# Fitting a nanobody to ribosomal protein bL21

An isoleucine on a strand, with a glutamate two positions away on either side, marks this site on the Bacteroidota large ribosomal subunit protein bL21. The structures and binding effects described here may be plausible, but all are computed rather than measured.

Target: MFAIVELGGKQFKITEGKKLYIDRLNAELESILEVDKVYLIANDEGVKVGKPIVEGAKVTIKVLEHLKGPKVTVFKKKRRKGYRVKKGFRPYLTKVEVLNIKA

Starting nanobody: QVQLVESGGGLVQAGGSLRLSCAASGFTVRNVLSRWYRQAPGKEREWVAAITSDDGRTYYADSVKGRFTISRDNAKNTVYLQMNSLKPEDTAVYYCNVAKRYASYGEFNYWGQGTQVTVSA

The two are predicted to dock like this:
């Protein structure tokens, strides 16, 4: 069984037990959340496609960790004599675990 | 108007038991995710237990597994936390929480006032 869900404004293909990184959630560590933006469920009984969401479907997730992702480097070259500026930032992420998918 | 009222807190000896209640009004408790949190003085609030909407799946923090049980009585519109084998480290204010979507959306997420649980050595 898998589902296509929206988490943090982006779509993900998920299965029960999957751990994934999404954009930072405003939620406490170890907290349990229910997600109802389920666009598709495929299981042994067939495929349910949402219009736009699959009614009655939900996904339960657990918040595992808040972190900054890998550093993203942005280069700026200025015309000043011999001067280069290297800037970096790290996107804010939340690691979650899919506990259950209900069709 | 959504309300959550916790009760059942108090002072108890280590090894003892308490049952917390969270009486809900303004919505049907079966239709939401219900959670218990706790906060000790000077510490961050931590999740304790959850019971899912409809199908009533239960989940527990590792620190309370086997000792605490979350349950729901849909007829009384009430969520419970049965706490057994209490330890001094369980001392905290316990909060009931309900949510329809995960909290970052901010659409349906309500908290009770909290009830104090104190476990003496």
């Amino acid at each position: 069984m898998f589902a296509i869900v929206e988490l943090g404004g982006k779509q993900f293909k998920i299965t029960e037990g999957k751990k994934l990184y999404i954009d930072r959630l405003n939620a406490e560590l170890e907290s349990i959340l229910e997600v109802d933006k389920v666009y598709l469920i495929a299981n042994d009984e067939g495929v349910k496609v949402g219009k736009p969401i699959v009614e009655g479907a939900k996904v339960t997730i657990k918040v595992l960790e808040h972190l900054k992702g890998p550093k993203v480097t942005v280069f700026k070259k200025k015309r000043r004599k011999g001067y280069r500026v290297k800037k970096g930032f790290r996107p804010y992420l939340t690691k979650v675990e899919v506990l259950n998918i209900k069709a | 108007q959504v309300q959550l009222v916790e009760s059942g807190g108090g002072l108890v000896q280590a090894g003892g038991s308490l049952r917390l209640s969270c009486a809900a009004s303004g919505f049907t408790v079966r239709n939401v995710l219900s959670r218990w949190y706790r906060q000790a003085p000077g510490k961050e609030r931590e999740w304790v237990a959850a019971i899912t909407s409809d199908d009533g799946r239960t989940y527990y923090a590792d620190s309370v597994k086997g000792r605490f049980t979350i349950s729901r009585d849909n007829a009384k519109n009430t969520v419970y936390l049965q706490m057994n084998s209490l330890k001094p480290e369980d001392t905290a204010v316990y909060y009931c929480n309900v949510a329809k979507r995960y909290a970052s959306y901010g659409e349906f997420n309500y908290w009770g006032q909290g009830t104090q649980v104190t476990v003496s050595a």

Numbering is sequential along each chain, not by an antibody scheme, and residues belong to the nanobody unless marked as the target's. Each mutant is built on and compared with the baseline, the best design so far.

## 1. N31D + D54R

What follows from an acid in CDR1 and a charge reversal in CDR2?

Prediction: The modelled interface improves, and this mutant becomes the baseline. Asp54 only grazes target Lys102, whereas the longer Arg54 hydrogen-bonds to the backbone of target Gly56 and lies against target Lys58. Position 31 has no steady contact either way, so arginine is the likelier contributor, though it is not tested alone.

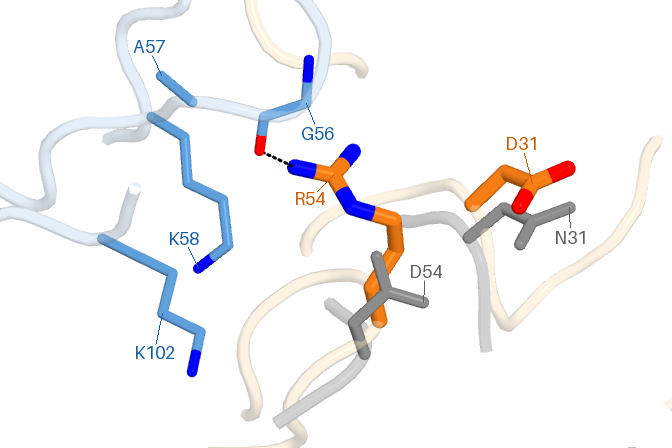
N31D + D54R near target Gly56, Lys58 and Lys102, with old side chains gray, new ones orange and target residues blue. These views use one predicted model apiece and draw its polar contacts as dashes; some don't hold up in repeat predictions, and the text doesn't count them.

## 2. R54A + R101L

Can nonpolar residues replace arginines in CDR2 and CDR3?

Prediction: The mutant scores below the baseline. Ala54 loses steady contact, and Asp55 loses its salt bridge to target Lys58. Leu101 finds target Leu33 and Val35 but gives up arginine's salt bridge to target Asp36. The new packing apparently cannot offset these losses.

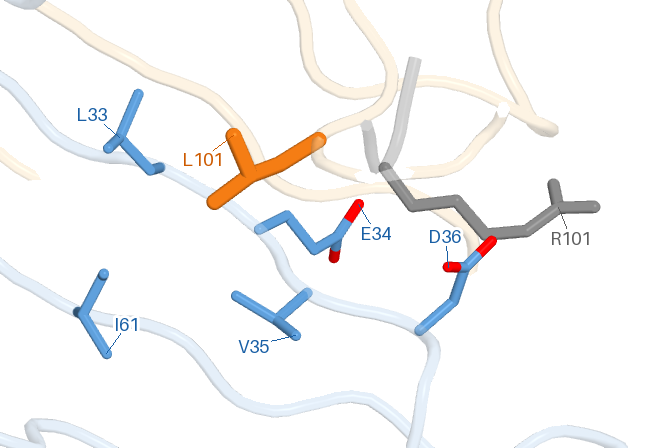
R101L beside target Leu33, Glu34, Val35 and Asp36.

## 3. R54S + Y59H

How does CDR2 fare with two smaller side chains?

Prediction: It is predicted to bind far worse, with no reliable pose. Serine lacks the reach of Arg54, and histidine offers less nonpolar surface than Tyr59, which covers target Ile32, Thr60 and Leu99. Either could be responsible.

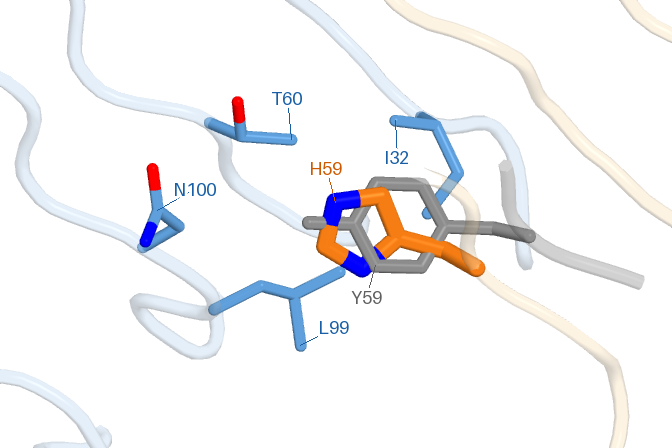
Y59H with target Ile32, Thr60 and Leu99.

## 4. R35N

What does shortening this CDR1 residue do?

Prediction: The predicted effect is positive, and Asn35 is carried forward. Arg35 hydrogen-bonds to the backbone of target Ile32, while asparagine hardly reaches that residue in this model. The contacts do not explain the gain.

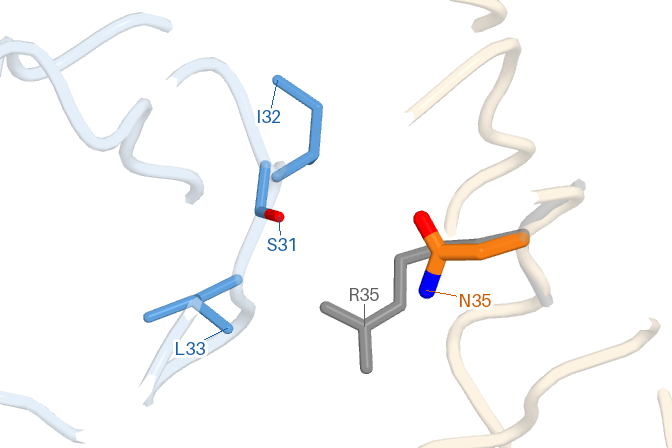
R35N beside target Ser31, Ile32 and Leu33.

## 5. L33I + A103S

What comes of a leucine isomer in CDR1 and a hydroxyl in CDR3?

Prediction: This mutant scores above the baseline and replaces it. Ile33 covers target Ile32, Leu33 and Glu34, as leucine does. Ser103 turns alanine's glancing contact into a hydrogen bond with target Asp36, and Tyr105 now rests on that aspartate too. This suggests a better-seated CDR3, although the substitutions cannot be credited separately.

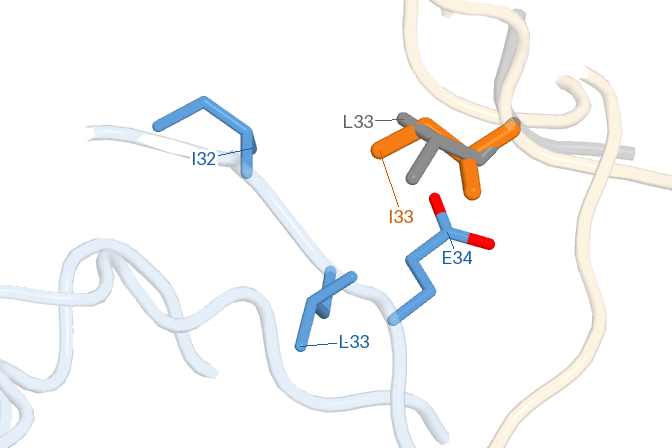
L33I against target Ile32, Leu33 and Glu34.

## 6. S53N

Can an amide stand in for this CDR2 hydroxyl?

Prediction: The modelled interface deteriorates sharply, leaving no dependable pose. Ser53 hydrogen-bonds to target Glu34 and Lys58 through both backbone and side chain. Asparagine is also polar, but is probably too large to preserve that geometry.

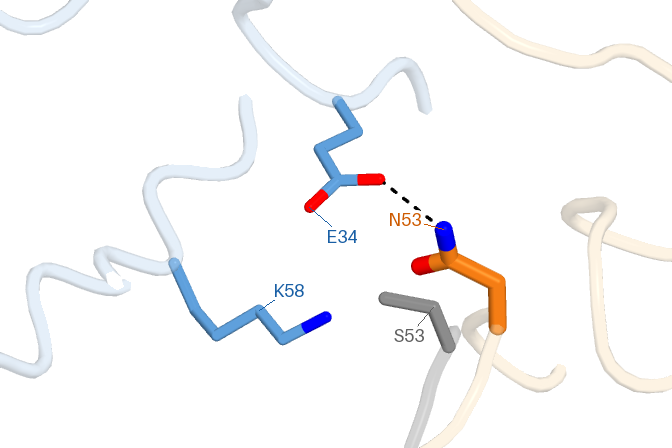
S53N with target Glu34 and Lys58.

## 7. S103Y + S104K

What happens when two CDR3 serines grow?

Prediction: The design is predicted to bind worse. Tyr103 reaches target Lys37, Tyr39, Pro52 and Ile53, but both serines' hydrogen bonds to target Asp36 disappear, and Lys104 finds no steady partner. Tyr102 also leaves target Leu7, Gly8 and Leu25, suggesting that the added bulk displaces the loop.

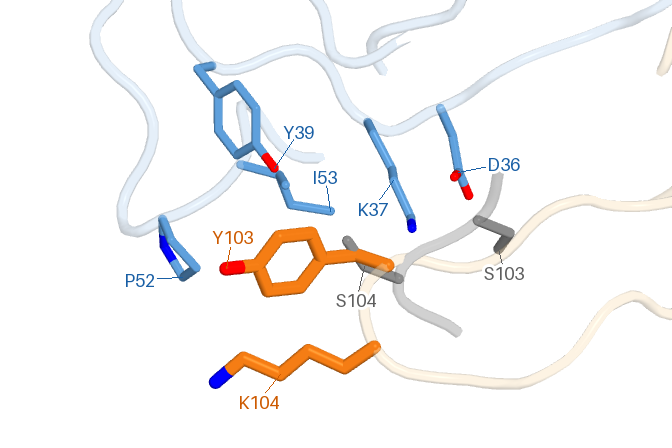
S103Y + S104K near target Asp36, Lys37, Tyr39 and Ile53.

## 8. D55N + Y102E

What if CDR2 loses an acid and CDR3 gains one?

Prediction: The predicted effect is strongly negative, and the pose becomes uncertain. Asn55 cannot form aspartate's salt bridge to target Lys58. Glu102 would bring charge to the largely nonpolar patch that tyrosine occupies, formed by target Leu7, Gly8, Leu25 and Val35. Both are plausible costs.

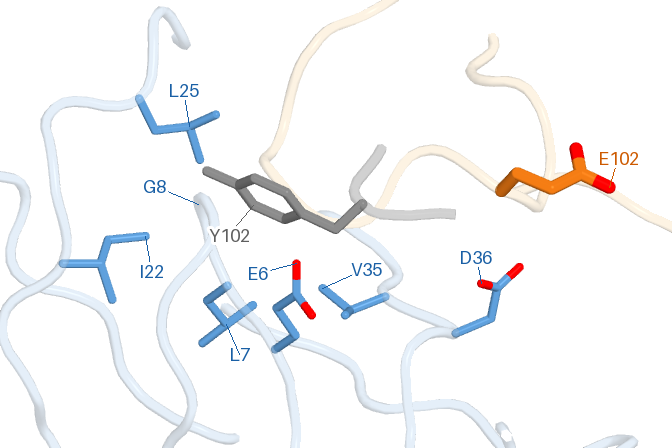
Y102E laid onto the baseline pose, near target Leu7, Gly8, Leu25 and Val35.

## 9. Y102R + Y105H

Can arginine and histidine take over from two CDR3 tyrosines?

Prediction: The mutant scores far below the baseline. Neither new residue holds a steady contact. Lost are Tyr102's nonpolar packing and backbone bonds to target Asp36 and Lys37, along with Tyr105's packing on target Asp36 and Ile53 and hydrogen bond to target Glu55. The tyrosines seem to hold the loop down.

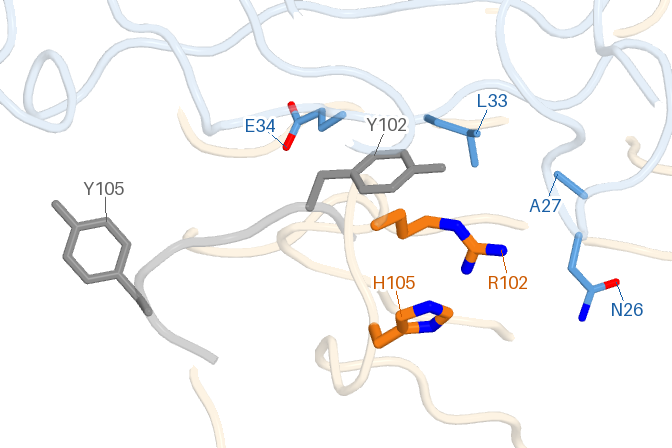
Y102R + Y105H, with the old binder laid onto the new pose, near target Asn26, Leu33 and Glu34.

## 10. I33F + A50R

How do larger residues fare in CDR1 and CDR2?

Prediction: The design is predicted to bind much worse, and no pose can be trusted. Ile33 and Ala50 both sit against target Ile32. A ring and a long charged chain probably crowd this spot, though their shares are unknown.

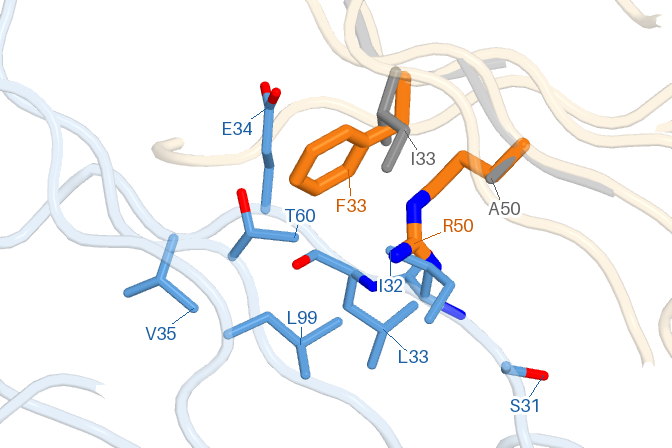
I33F + A50R laid onto the baseline pose, around target Ile32, Leu33 and Glu34.

## 11. N35R + N109S

What does restoring CDR1's arginine do alongside a serine in CDR3?

Prediction: The modelled interface deteriorates greatly. In the current baseline Asn35 hydrogen-bonds to the backbone of target Ile32, as Arg35 does, and position 109 has no steady contact either way. However, Tyr37 stops packing on target Glu28, and Ser53 loses a bond to target Lys58. Arginine's bulk may unsettle the fit, consistent with mutant 4, but N109S could contribute.

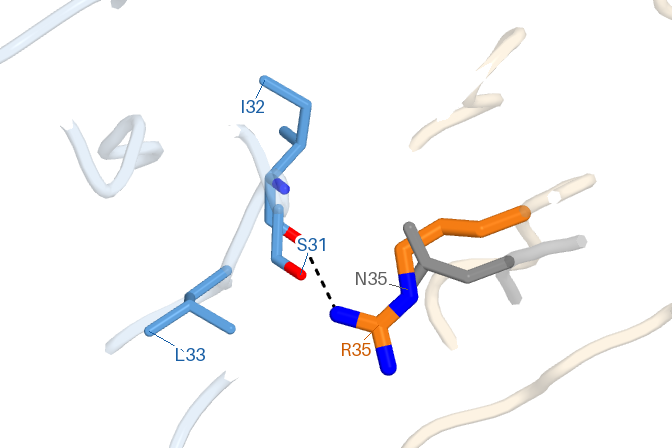
N35R beside target Ser31, Ile32 and Leu33.

## 12. D55H

Can histidine replace this CDR2 aspartate?

Prediction: The mutant scores far below the baseline. His55 rests on target Lys102, and the salt bridge to target Lys58 is gone. Arg54 also loses its packing on that lysine, and Arg57 its bond to target Thr60. The acid plausibly steadies a cluster of positive charges.

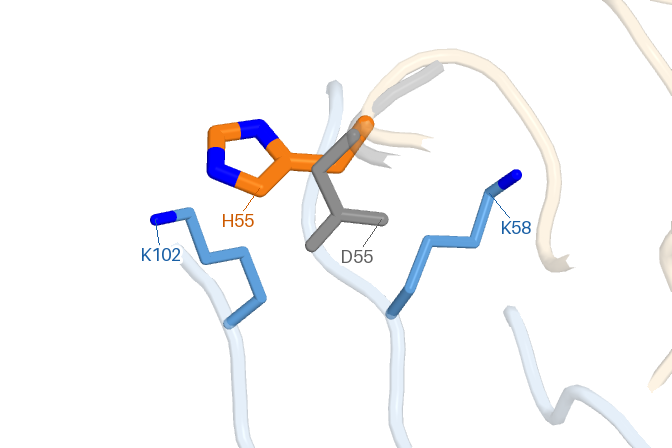
D55H with target Lys58 and Lys102.

## 13. R57G + Y102F

What follows from removing a CDR2 side chain and a CDR3 hydroxyl?

Prediction: The predicted effect is negative. Gly57 forfeits arginine's hydrogen bonds to target Thr60 and Asn100, while Phe102 keeps most of tyrosine's contacts. Asp55 gains a salt bridge to target Lys102, but Ser53 loses a bond to target Lys58. The contacts point toward R57G without isolating it.

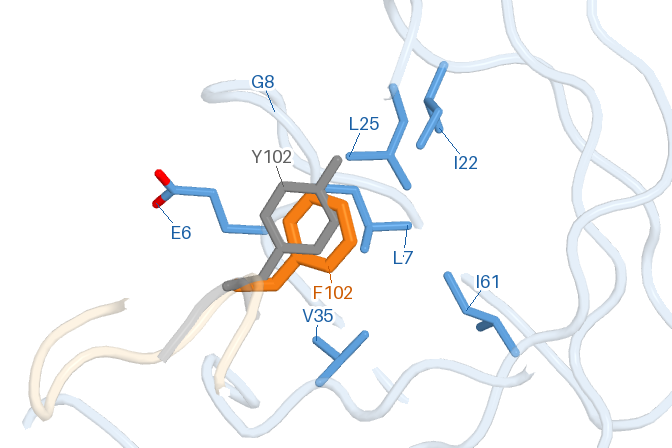
Y102F among target Leu7, Leu25 and Val35.

## 14. S103R

How does a long, basic residue fare at this CDR3 position?

Prediction: It is predicted to bind worse. Arginine might be expected to pair with target Asp36, yet it only brushes that residue and target Lys37. Serine's hydrogen bond vanishes, as do Ser104's backbone bond to target Asp36 and Tyr105's packing. As with mutant 7, bulk seems to disturb the loop.

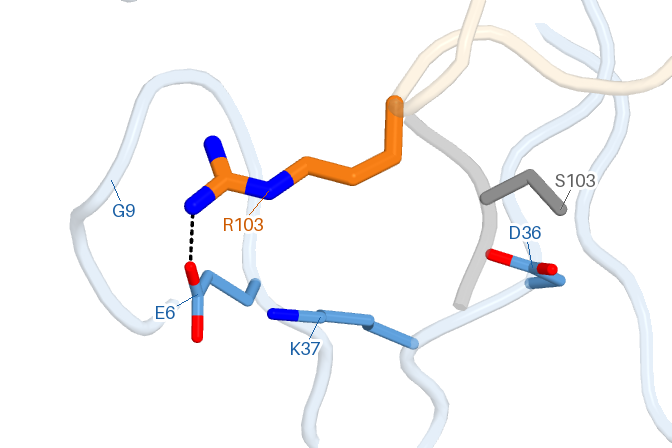
S103R, with the old binder laid onto the new pose, near target Asp36 and Lys37.

## 15. R54S + Y102F

What happens when serine in CDR2 joins phenylalanine in CDR3?

Prediction: The modelled interface deteriorates severely. Ser54 loses the bond to target Gly56, and Ser53 its bonds to target Lys58. Phe102 adds contacts with target Ile22 and Ile61, while its backbone pairing moves from target Asp36 and Lys37 to Glu34. Every mutant lacking Arg54 since its introduction falls short, but each carries a second substitution.

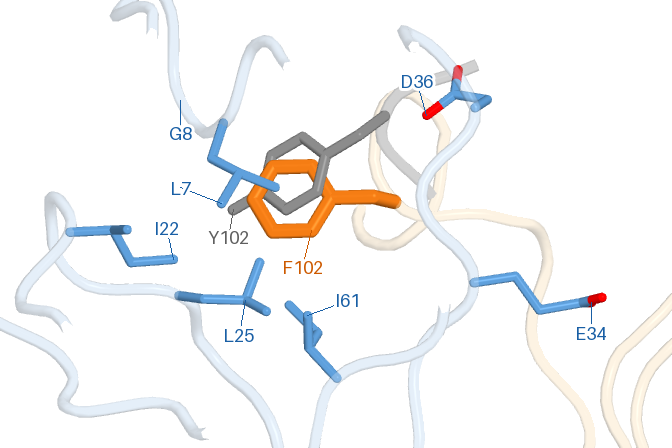
Y102F among target Leu7, Ile22, Leu25 and Ile61.

## 16. S53D + R57K

Does CDR2 accept an added acid and a different base?

Prediction: The predicted effect is heavily negative, with no convincing pose. Asp53 would place a larger, negative side chain beside target Glu34, and lysine may not reproduce Arg57's bonds to target Thr60 and Asn100. Mutant 6 already suggests little room at position 53.

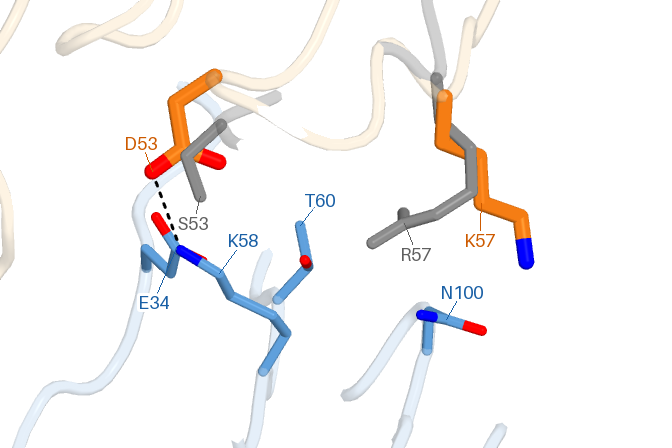
S53D + R57K with target Glu34, Lys58, Thr60 and Asn100.

## 17. A50L + T52R

What does enlarging these two CDR2 residues do?

Prediction: The mutant scores far below the baseline and has no settled pose. Ala50 already meets target Ile32, while Thr52 skims target Glu34, Lys58 and Thr60. Leucine may be too large, and arginine could crowd or repel the lysine.

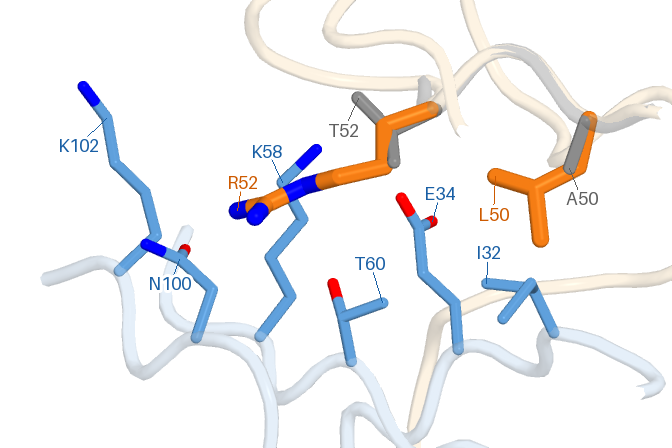
A50L + T52R laid onto the baseline pose, near target Ile32, Glu34, Lys58 and Thr60.

## What this target wants

The best design is mutant 5, carrying N31D + L33I + R35N + D54R + A103S. It is predicted to bind far better than the start, with a confidently modelled interface.

Final nanobody: QVQLVESGGGLVQAGGSLRLSCAASGFTVRDVISNWYRQAPGKEREWVAAITSRDGRTYYADSVKGRFTISRDNAKNTVYLQMNSLKPEDTAVYYCNVAKRYSSYGEFNYWGQGTQVTVSA

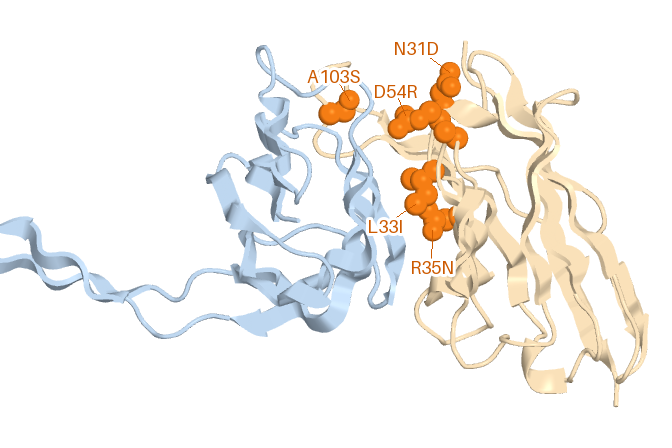
The final complex, with the target pale blue, the binder pale orange and side chains that differ from the start as orange spheres.

Around target Ile32, the predictions favor aliphatic Ile33, compact Asn35 and small Ala50, with the rings of Trp47 and Tyr59 alongside. Framework Tyr37 and Arg45 meet target Glu28, though they and Trp47 are never varied.

Around target Lys58, they favor small, hydrogen-bonding Ser53 and acidic Asp55, both supported by single substitutions. Paired substitutions suggest keeping the long Arg54 and Arg57, which reach target Gly56, Thr60 and Asn100.

In CDR3, they favor aromatic Tyr102 on the patch around target Leu7 and Leu25, small serines at 103 and 104 beside target Asp36, and Tyr105 against target Ile53 and Glu55.

The models argue against enlarging positions 53 and 103 or removing the acid at 55. Less certainly, they also disfavor added bulk around target Ile32 and charge at binder position 102.